# Fitting a helical minibinder to an aromatic, acidic surface

This site on a DUF1566 domain-containing protein from Bacteroidota mixes exposed aromatic rings with carboxylates. A binder must cover the rings without stripping water from the acids, unless it offers them polar partners in return. The binder studied here is a 71-residue minibinder. All structures are computed, and every statement about binding rests on a prediction for the interface, not on a measurement.

Target sequence: MKILLAAGIALASLIQPSRPVFPGCEAITKLTNQYKLQDGSLKGEQSFTLNTLFYDTIAYFECPVLIEGAVHAFVTGPENGSEVYWAEQVMGAGLQKEEALQLFSSLSESYRKCYPDATSEMDLTPESQDDLDIWAKWAFTEADGTYCDLWLYADFDAMFEDMLQDPESKATFFQVVLIIGRE

Starting binder: MRKDIVKDLIEKMKTVWNIIKVLDRHKNFVERSGSPNSEEQIEKLDRALDEAIEIFDALADELKEQIKRQS

Modelled complex:
Amino acid sequence: MKILLAAGIALASLIQPSRPVFPGCEAITKLTNQYKLQDGSLKGEQSFTLNTLFYDTIAYFECPVLIEGAVHAFVTGPENGSEVYWAEQVMGAGLQKEEALQLFSSLSESYRKCYPDATSEMDLTPESQDDLDIWAKWAFTEADGTYCDLWLYADFDAMFEDMLQDPESKATFFQVVLIIGRE
Amino acid sequence: MRKDIVKDLIEKMKTVWNIIKVLDRHKNFVERSGSPNSEEQIEKLDRALDEAIEIFDALADELKEQIKRQS
Repeated sequence: MKILLAAGIALASLIQPSRPVFPGCEAITKLTNQYKLQDGSLKGEQSFTLNTLFYDTIAYFECPVLIEGAVHAFVTGPENGSEVYWAEQVMGAGLQKEEALQLFSSLSESYRKCYPDATSEMDLTPESQDDLDIWAKWAFTEADGTYCDLWLYADFDAMFEDMLQDPESKATFFQVVLIIGRE
Repeated sequence: MRKDIVKDLIEKMKTVWNIIKVLDRHKNFVERSGSPNSEEQIEKLDRALDEAIEIFDALADELKEQIKRQS
């Protein structure tokens, strides 16, 4: 259940992407301003906890605020209190490469209108498809250290099930996420 | 009865795979933050990742063995 929150959408259901809807800059600004309050308002029910031997407890919470176009929202933070480390708005999940590139390109256009000075980092080669990492991102950091990024990210859940069924498969599935956090 | 073992191994592997995913995603955000402590946090996350990967590989080896015994 809560593992699916990190991936945004339930397991290998391959939730059909909704038709892309571009959030307005006002909606993004309202969300980043709410994040800055650190008042617990983005921190809904706890949905996932990971305890490790080597790192602090990682906890995920449902986020009750869902921007237009997002299919799922969650935050990370300490188990108690109002602090949020970062907030995620999953704009699409379980996407095949072509769908993900189209969604990322469309959302990048809208994102850059809000953040014209954002910087980009792209790594979209076929040889990097099996990386468990970020394939592309736009990043912008405000003067106070609050950032709002748009990432194209590999979807491990879809990759795992494909590997079990067809080990020779090179099929990779993706997420597109809007991320708000603090430097 | 014995096929439950294969199903149990697959579920364990899926669980460990999701743990690896969470740790890797968390590491990416710690790197994004750039805090003075981020290097220490990344070292701890890397150790947690290494252990999870070792567990995943051990489960994968056991799964291969169980499939051979059942085919």

The binder's first helix runs from a helical patch around target Phe160 across a sheet bearing Trp86 and Glu88. Its second helix meets the target loop carrying Phe54 and Tyr55. Each variant is compared with its parent, the best design so far.

## The sheet and its flanks

The first variant changes binder asparagine 18 to arginine and arginine 25 to histidine, and is predicted to diminish binding greatly. Arg25 pairs with target Glu88, hydrogen-bonds to Gln175 and lies against Tyr153, whereas His25 only rests on target Trp86. Position 18 moves from grazing target Asp157 to touching Phe48 as the binder shifts. The lost charge pair is a plausible cause, though this variant cannot separate the replacements.

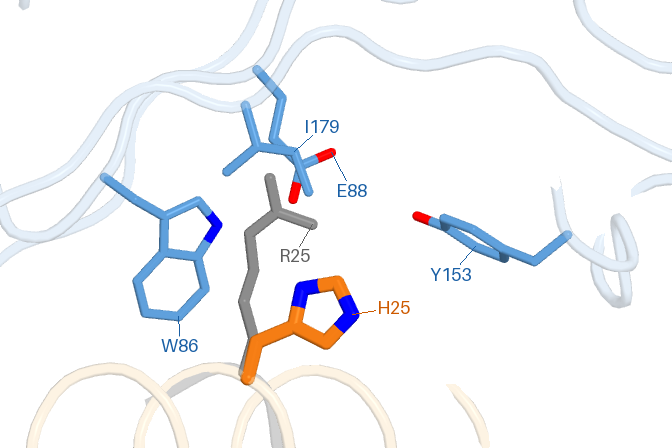
Binder arginine 25 (gray) to histidine (orange), with target Trp86, Glu88, Tyr153 and Ile179 in blue. Each close-up shows one of several predicted models, with close polar atoms joined by dashes; the discussion ignores those that don't recur across predictions.

On the binder's second helix, changing isoleucine 53 to lysine and aspartate 57 to arginine is expected to hurt badly. Neither original residue holds a lasting target contact. Lys53 finds a salt bridge with target Asp133, while Arg57 finds no partner. The binder moves, parting its Val22 from target Phe48 and its Leu23 from target Leu50, so the new bridge may come at the expense of nonpolar packing.

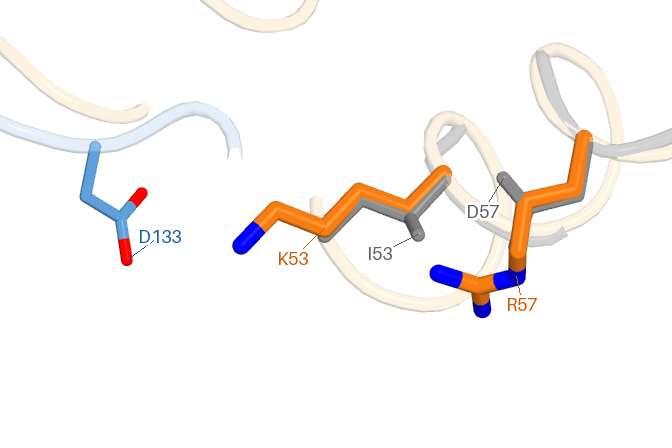
Binder isoleucine 53 to lysine and aspartate 57 to arginine, with target Asp133.

Binder isoleucine 19 to phenylalanine, with glutamine 41 to tyrosine, is predicted to destabilize the complex severely. In the parent, Ile19 lies against target Leu50, and Gln41 against target Tyr55. The larger rings may not fit, but the variant cannot be placed reliably, so its contacts are unknown.

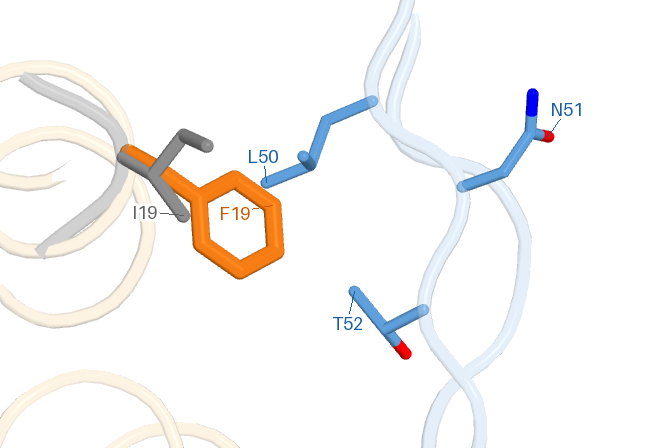
Binder isoleucine 19 to phenylalanine, overlaid on the parent's pose, with target Leu50, Asn51 and Thr52.

Changing binder lysine 14 to isoleucine and arginine 47 to isoleucine is expected to hurt greatly. Lys14 covers target Phe160 and pairs with Glu161, while Arg47 leans on target Phe54. No dependable arrangement emerges for the variant. Isoleucine supplies hydrocarbon, but its shorter reach and lack of charge may be the problem.

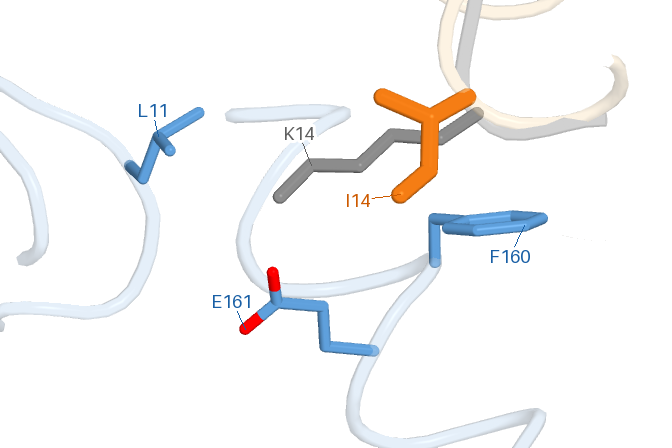
Binder lysine 14 to isoleucine, overlaid on the parent's pose, with target Phe160 and Glu161.

Taken alone, binder arginine 25 to histidine is predicted to diminish binding sharply. The salt bridge to target Glu88 again gives way to contact with Trp86, and the displaced binder loses hydrogen bonds to target Tyr153 and the Phe156 backbone. This replacement therefore needs no help from Arg18 to do harm. Histidine, shorter and mostly neutral, probably cannot satisfy the acid.

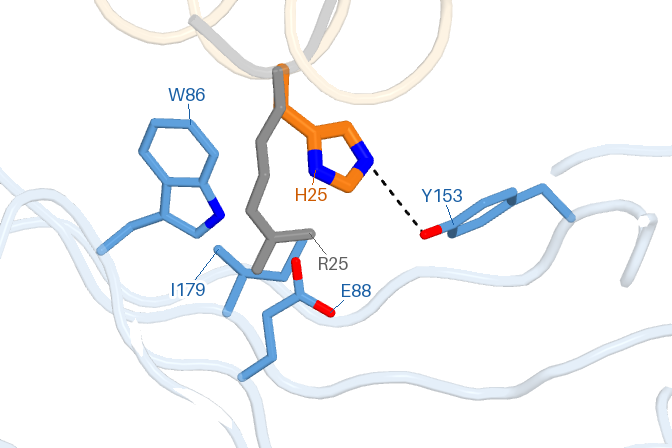
Binder arginine 25 to histidine, with target Trp86, Glu88, Tyr153 and Ile179.

## The aromatic loop and neighboring strands

A large predicted destabilization follows from binder phenylalanine 29 to tyrosine and leucine 45 to glutamine. Tyr29 keeps the contact with target Trp86, but position 45 leaves target Tyr55 for Phe54. As the binder shifts, its Gln41 and Glu51 let go of that loop. Both replacements add polar groups beside aromatic rings, where shedding water may be costly.

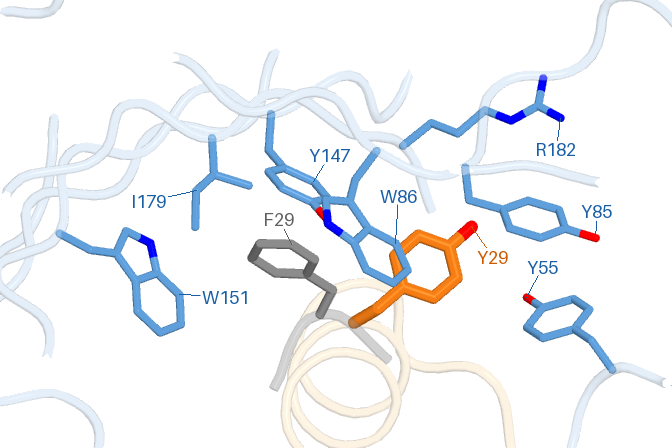
Binder phenylalanine 29 to tyrosine, with target residues including Tyr55, Tyr85, Trp86 and Trp151.

Binder histidine 26 to lysine is expected to hurt. His26 hydrogen-bonds to target Tyr55 and nestles among Tyr55, Ile58 and Trp86. Lysine retains only the packing against Tyr55, and binder Val22 slips off target Phe48 and Leu50. A flat, polar ring seems to suit this niche better than a flexible cation.

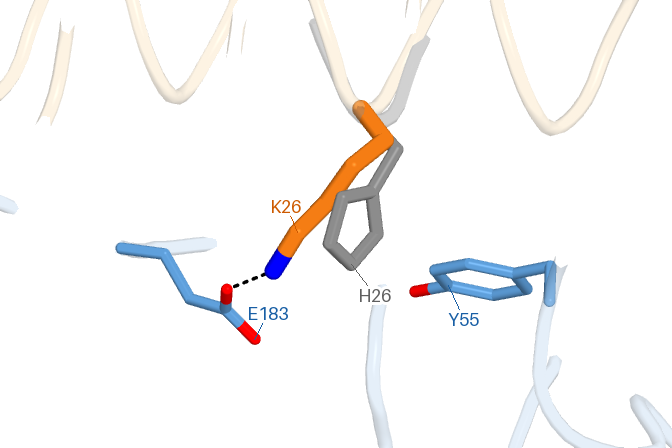
Binder histidine 26 to lysine, with target Tyr55 and Glu183.

Combining binder asparagine 18 to arginine with phenylalanine 29 to glutamine is predicted to diminish binding greatly. The parent's Asn18 only brushes target Asp157, while its Phe29 rests on target Trp86. Removing that ring is a reasonable suspect, but the modelled complex is too uncertain to show what either new side chain does.

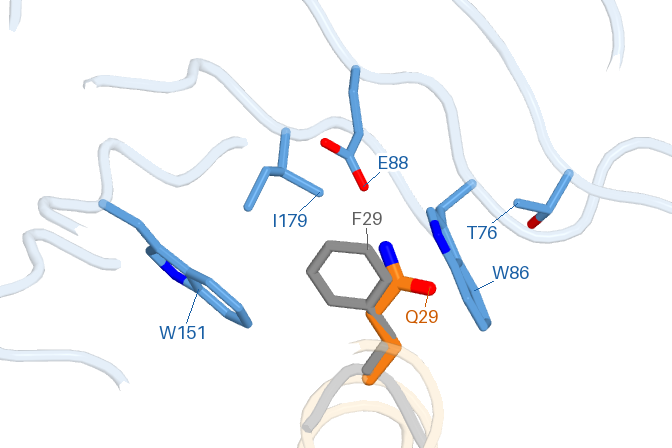
Binder phenylalanine 29 to glutamine, overlaid on the parent's pose, with target Trp86, Glu88 and Trp151.

Binder arginine 32 to leucine, together with arginine 47 to lysine, is expected to hurt severely. Arg32 bridges to target Asp149 and Glu183, hydrogen-bonds to Thr141 and lies against Tyr147 and Trp151. Leucine would relieve repulsion from target Lys137 but forfeit those polar bonds. Lys47 keeps the charge of a residue that touches target Phe54 and looks milder, although no trustworthy pose is available to confirm this.

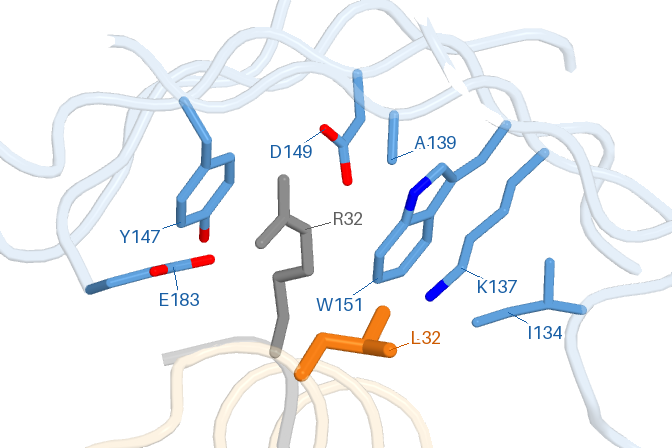
Binder arginine 32 to leucine, overlaid on the parent's pose, with target Lys137, Tyr147, Asp149, Trp151 and Glu183.

## The helical patch

Near the binder's C-terminus, leucine 63 to phenylalanine and isoleucine 67 to leucine are together predicted to boost binding. Neither original residue engages the target steadily. Phe63 now covers target Met163 and Pro167, and Leu67 skims target Pro167 and Glu168. The binder resettles, adding contacts from its Val6 and Ile10 to this patch while losing hydrogen bonds to target Phe156 and Gln175 and between its Asp24 and target Tyr153. Broader nonpolar burial plausibly outweighs those losses. Both replacements pass into the new parent.

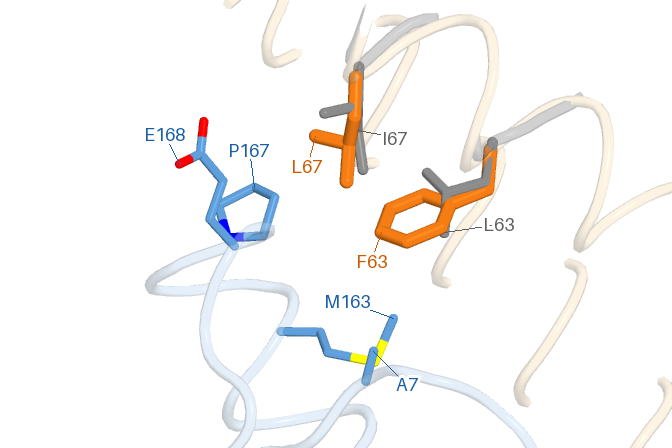
Binder leucine 63 to phenylalanine and isoleucine 67 to leucine, with target Met163, Pro167 and Glu168.

In this parent, binder methionine 13 to leucine with asparagine 18 to arginine is predicted to destabilize the complex strongly. Leu13 touches target Phe160, as methionine does. Asn18 now hydrogen-bonds to target Asp157, which Arg18 hardly reaches. That lost bond may contribute, but such modest contact changes do not fully explain so large an effect.

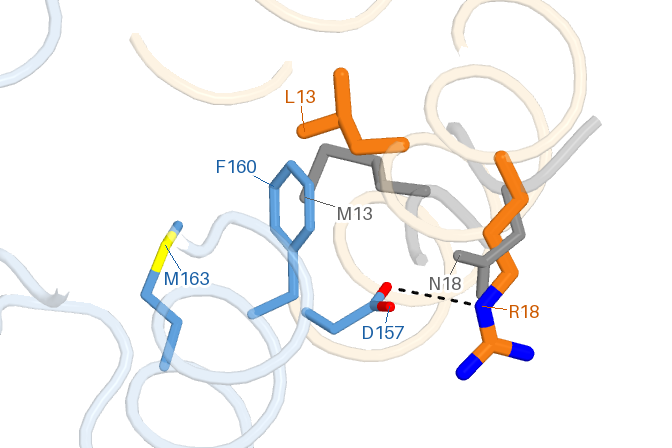
Binder methionine 13 to leucine and asparagine 18 to arginine, with target Asp157, Phe160 and Met163.

## The center of the interface and its rim

Binder histidine 26 to lysine, this time with aspartate 57 to arginine, is expected to hurt greatly. Lys26 still touches target Tyr55 but gives up the hydrogen bond to it, along with packing on Ile58, Tyr85 and Trp86. Position 57 remains without a steady partner. The binder shifts, again pulling its Val22 from target Leu50, which echoes the lone Lys26 replacement but leaves the role of Arg57 open.

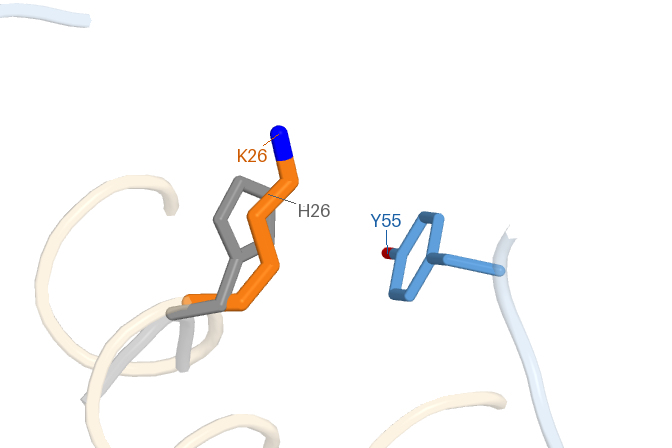
Binder histidine 26 to lysine, with target Tyr55.

Predicted binding falls steeply with binder lysine 21 to glutamate and phenylalanine 29 to leucine. At position 21, a salt bridge with target Asp157 becomes a meeting of like charges. Leu29 keeps target Trp86 but loses Tyr85 and Arg182, and binder Val6 and Ile10 lose contacts on the helical patch. Repulsion and reduced coverage may both contribute.

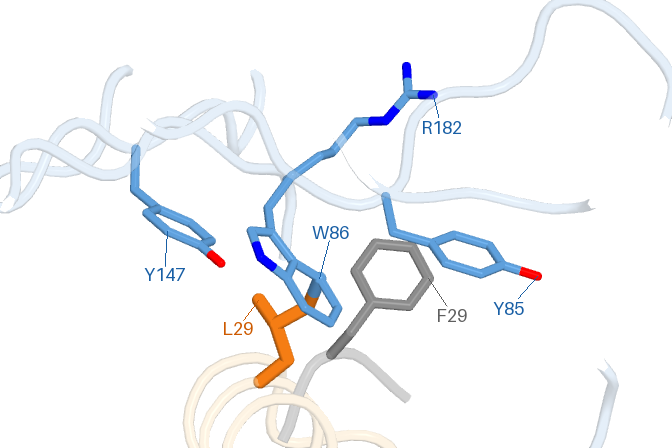
Binder phenylalanine 29 to leucine, with target Tyr85, Trp86, Tyr147 and Arg182.

Changing binder isoleucine 53 to lysine and alanine 60 to methionine is predicted to destabilize the complex greatly. Neither position has a persistent target contact before or after. Elsewhere, binder Asn18 loses target Asp157, binder Arg32 trades its bridge to target Glu183 for a hydrogen bond to Thr141, and binder Leu67 settles on target Pro167. The effect appears indirect.

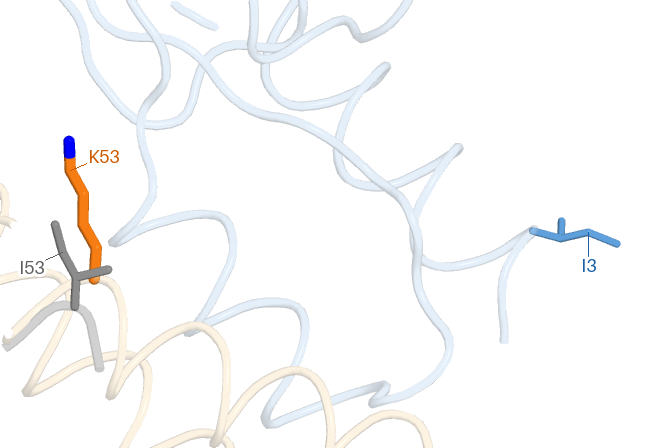
Binder isoleucine 53 to lysine, with target Ile3.

Binder lysine 44 to arginine, paired with leucine 45 to threonine, is expected to hurt. Arg44 lies against target Tyr55, which lysine only grazes, and Thr45 keeps leucine's contact with that ring. However, Tyr55 loses its hydrogen bond with binder His26 and its contact with binder Gln41. The pair may disturb how the binder cradles this tyrosine.

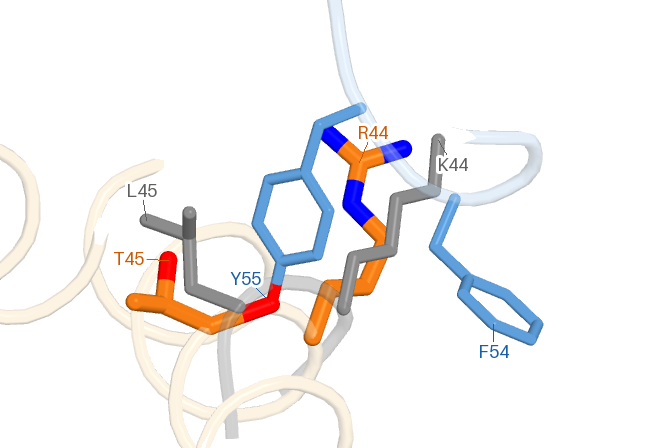
Binder lysine 44 to arginine and leucine 45 to threonine, with target Phe54 and Tyr55.

By itself, binder isoleucine 53 to lysine is predicted to stabilize the complex, and it is kept. Like isoleucine, the lysine has no lasting target partner. Binder Gln41 gains a hydrogen bond to target Tyr55 and binder Leu67 meets target Glu168, while some packing on target Phe160 and Trp86 lapses. These contacts do not clearly explain the gain. The comparison does implicate Met60 in the earlier loss from this same parent, at least alongside Lys53.

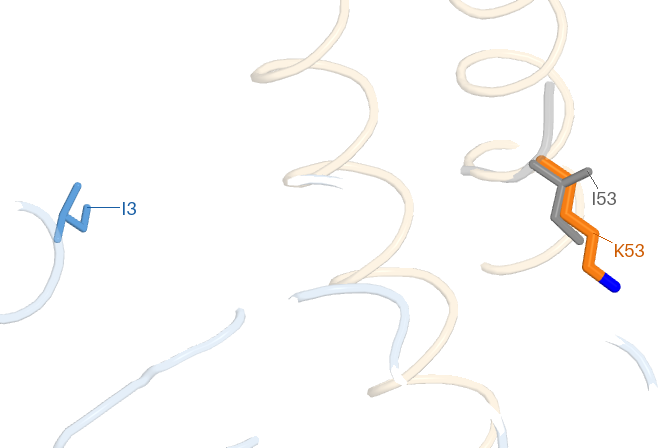
Binder isoleucine 53 to lysine as a single replacement, with target Ile3.

## The whole interface

The best design carries Lys53, Phe63 and Leu67, which together are predicted to boost binding greatly over the start.

Final binder: MRKDIVKDLIEKMKTVWNIIKVLDRHKNFVERSGSPNSEEQIEKLDRALDEAKEIFDALADEFKEQLKRQS

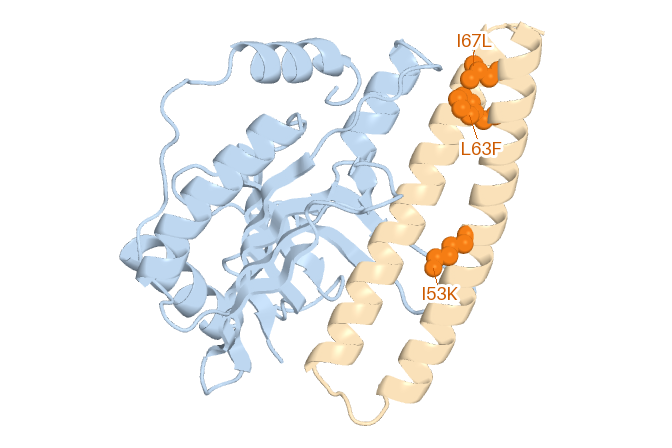
The final complex, with the target pale blue, the binder pale orange and the side chains that differ from the start as orange spheres.

The predictions favor a first helix that answers the target's acids with long cations: binder Lys14 for target Glu161, Lys21 for Asp157, Arg25 for Glu88, and Arg32 for Asp149 and Glu183. They also favor rings at binder His26 and Phe29 beside target Tyr55, Tyr85 and Trp86. The evidence is firmest for Arg25 and His26, each replaced alone, while the rest is inferred from paired replacements. Binder Ile19, Val22 and Leu23 supply aliphatic cover for target Leu50, and binder Asn18 offers a compact hydrogen-bond donor to target Asp157.

On the binder's second helix, the predictions favor Gln41 and Leu45 around target Tyr55, and the nonpolar pair Phe63 and Leu67 reaching toward target Met163, Pro167 and Glu168. Binder Lys53 is expected to help in that setting, with Asp57 and Ala60 left in place. The changes to avoid, as modelled, are shortening or neutralizing the paired cations, facing target Asp157 with an acid, and making the binder's nonpolar contacts with the aromatic cluster smaller or more polar.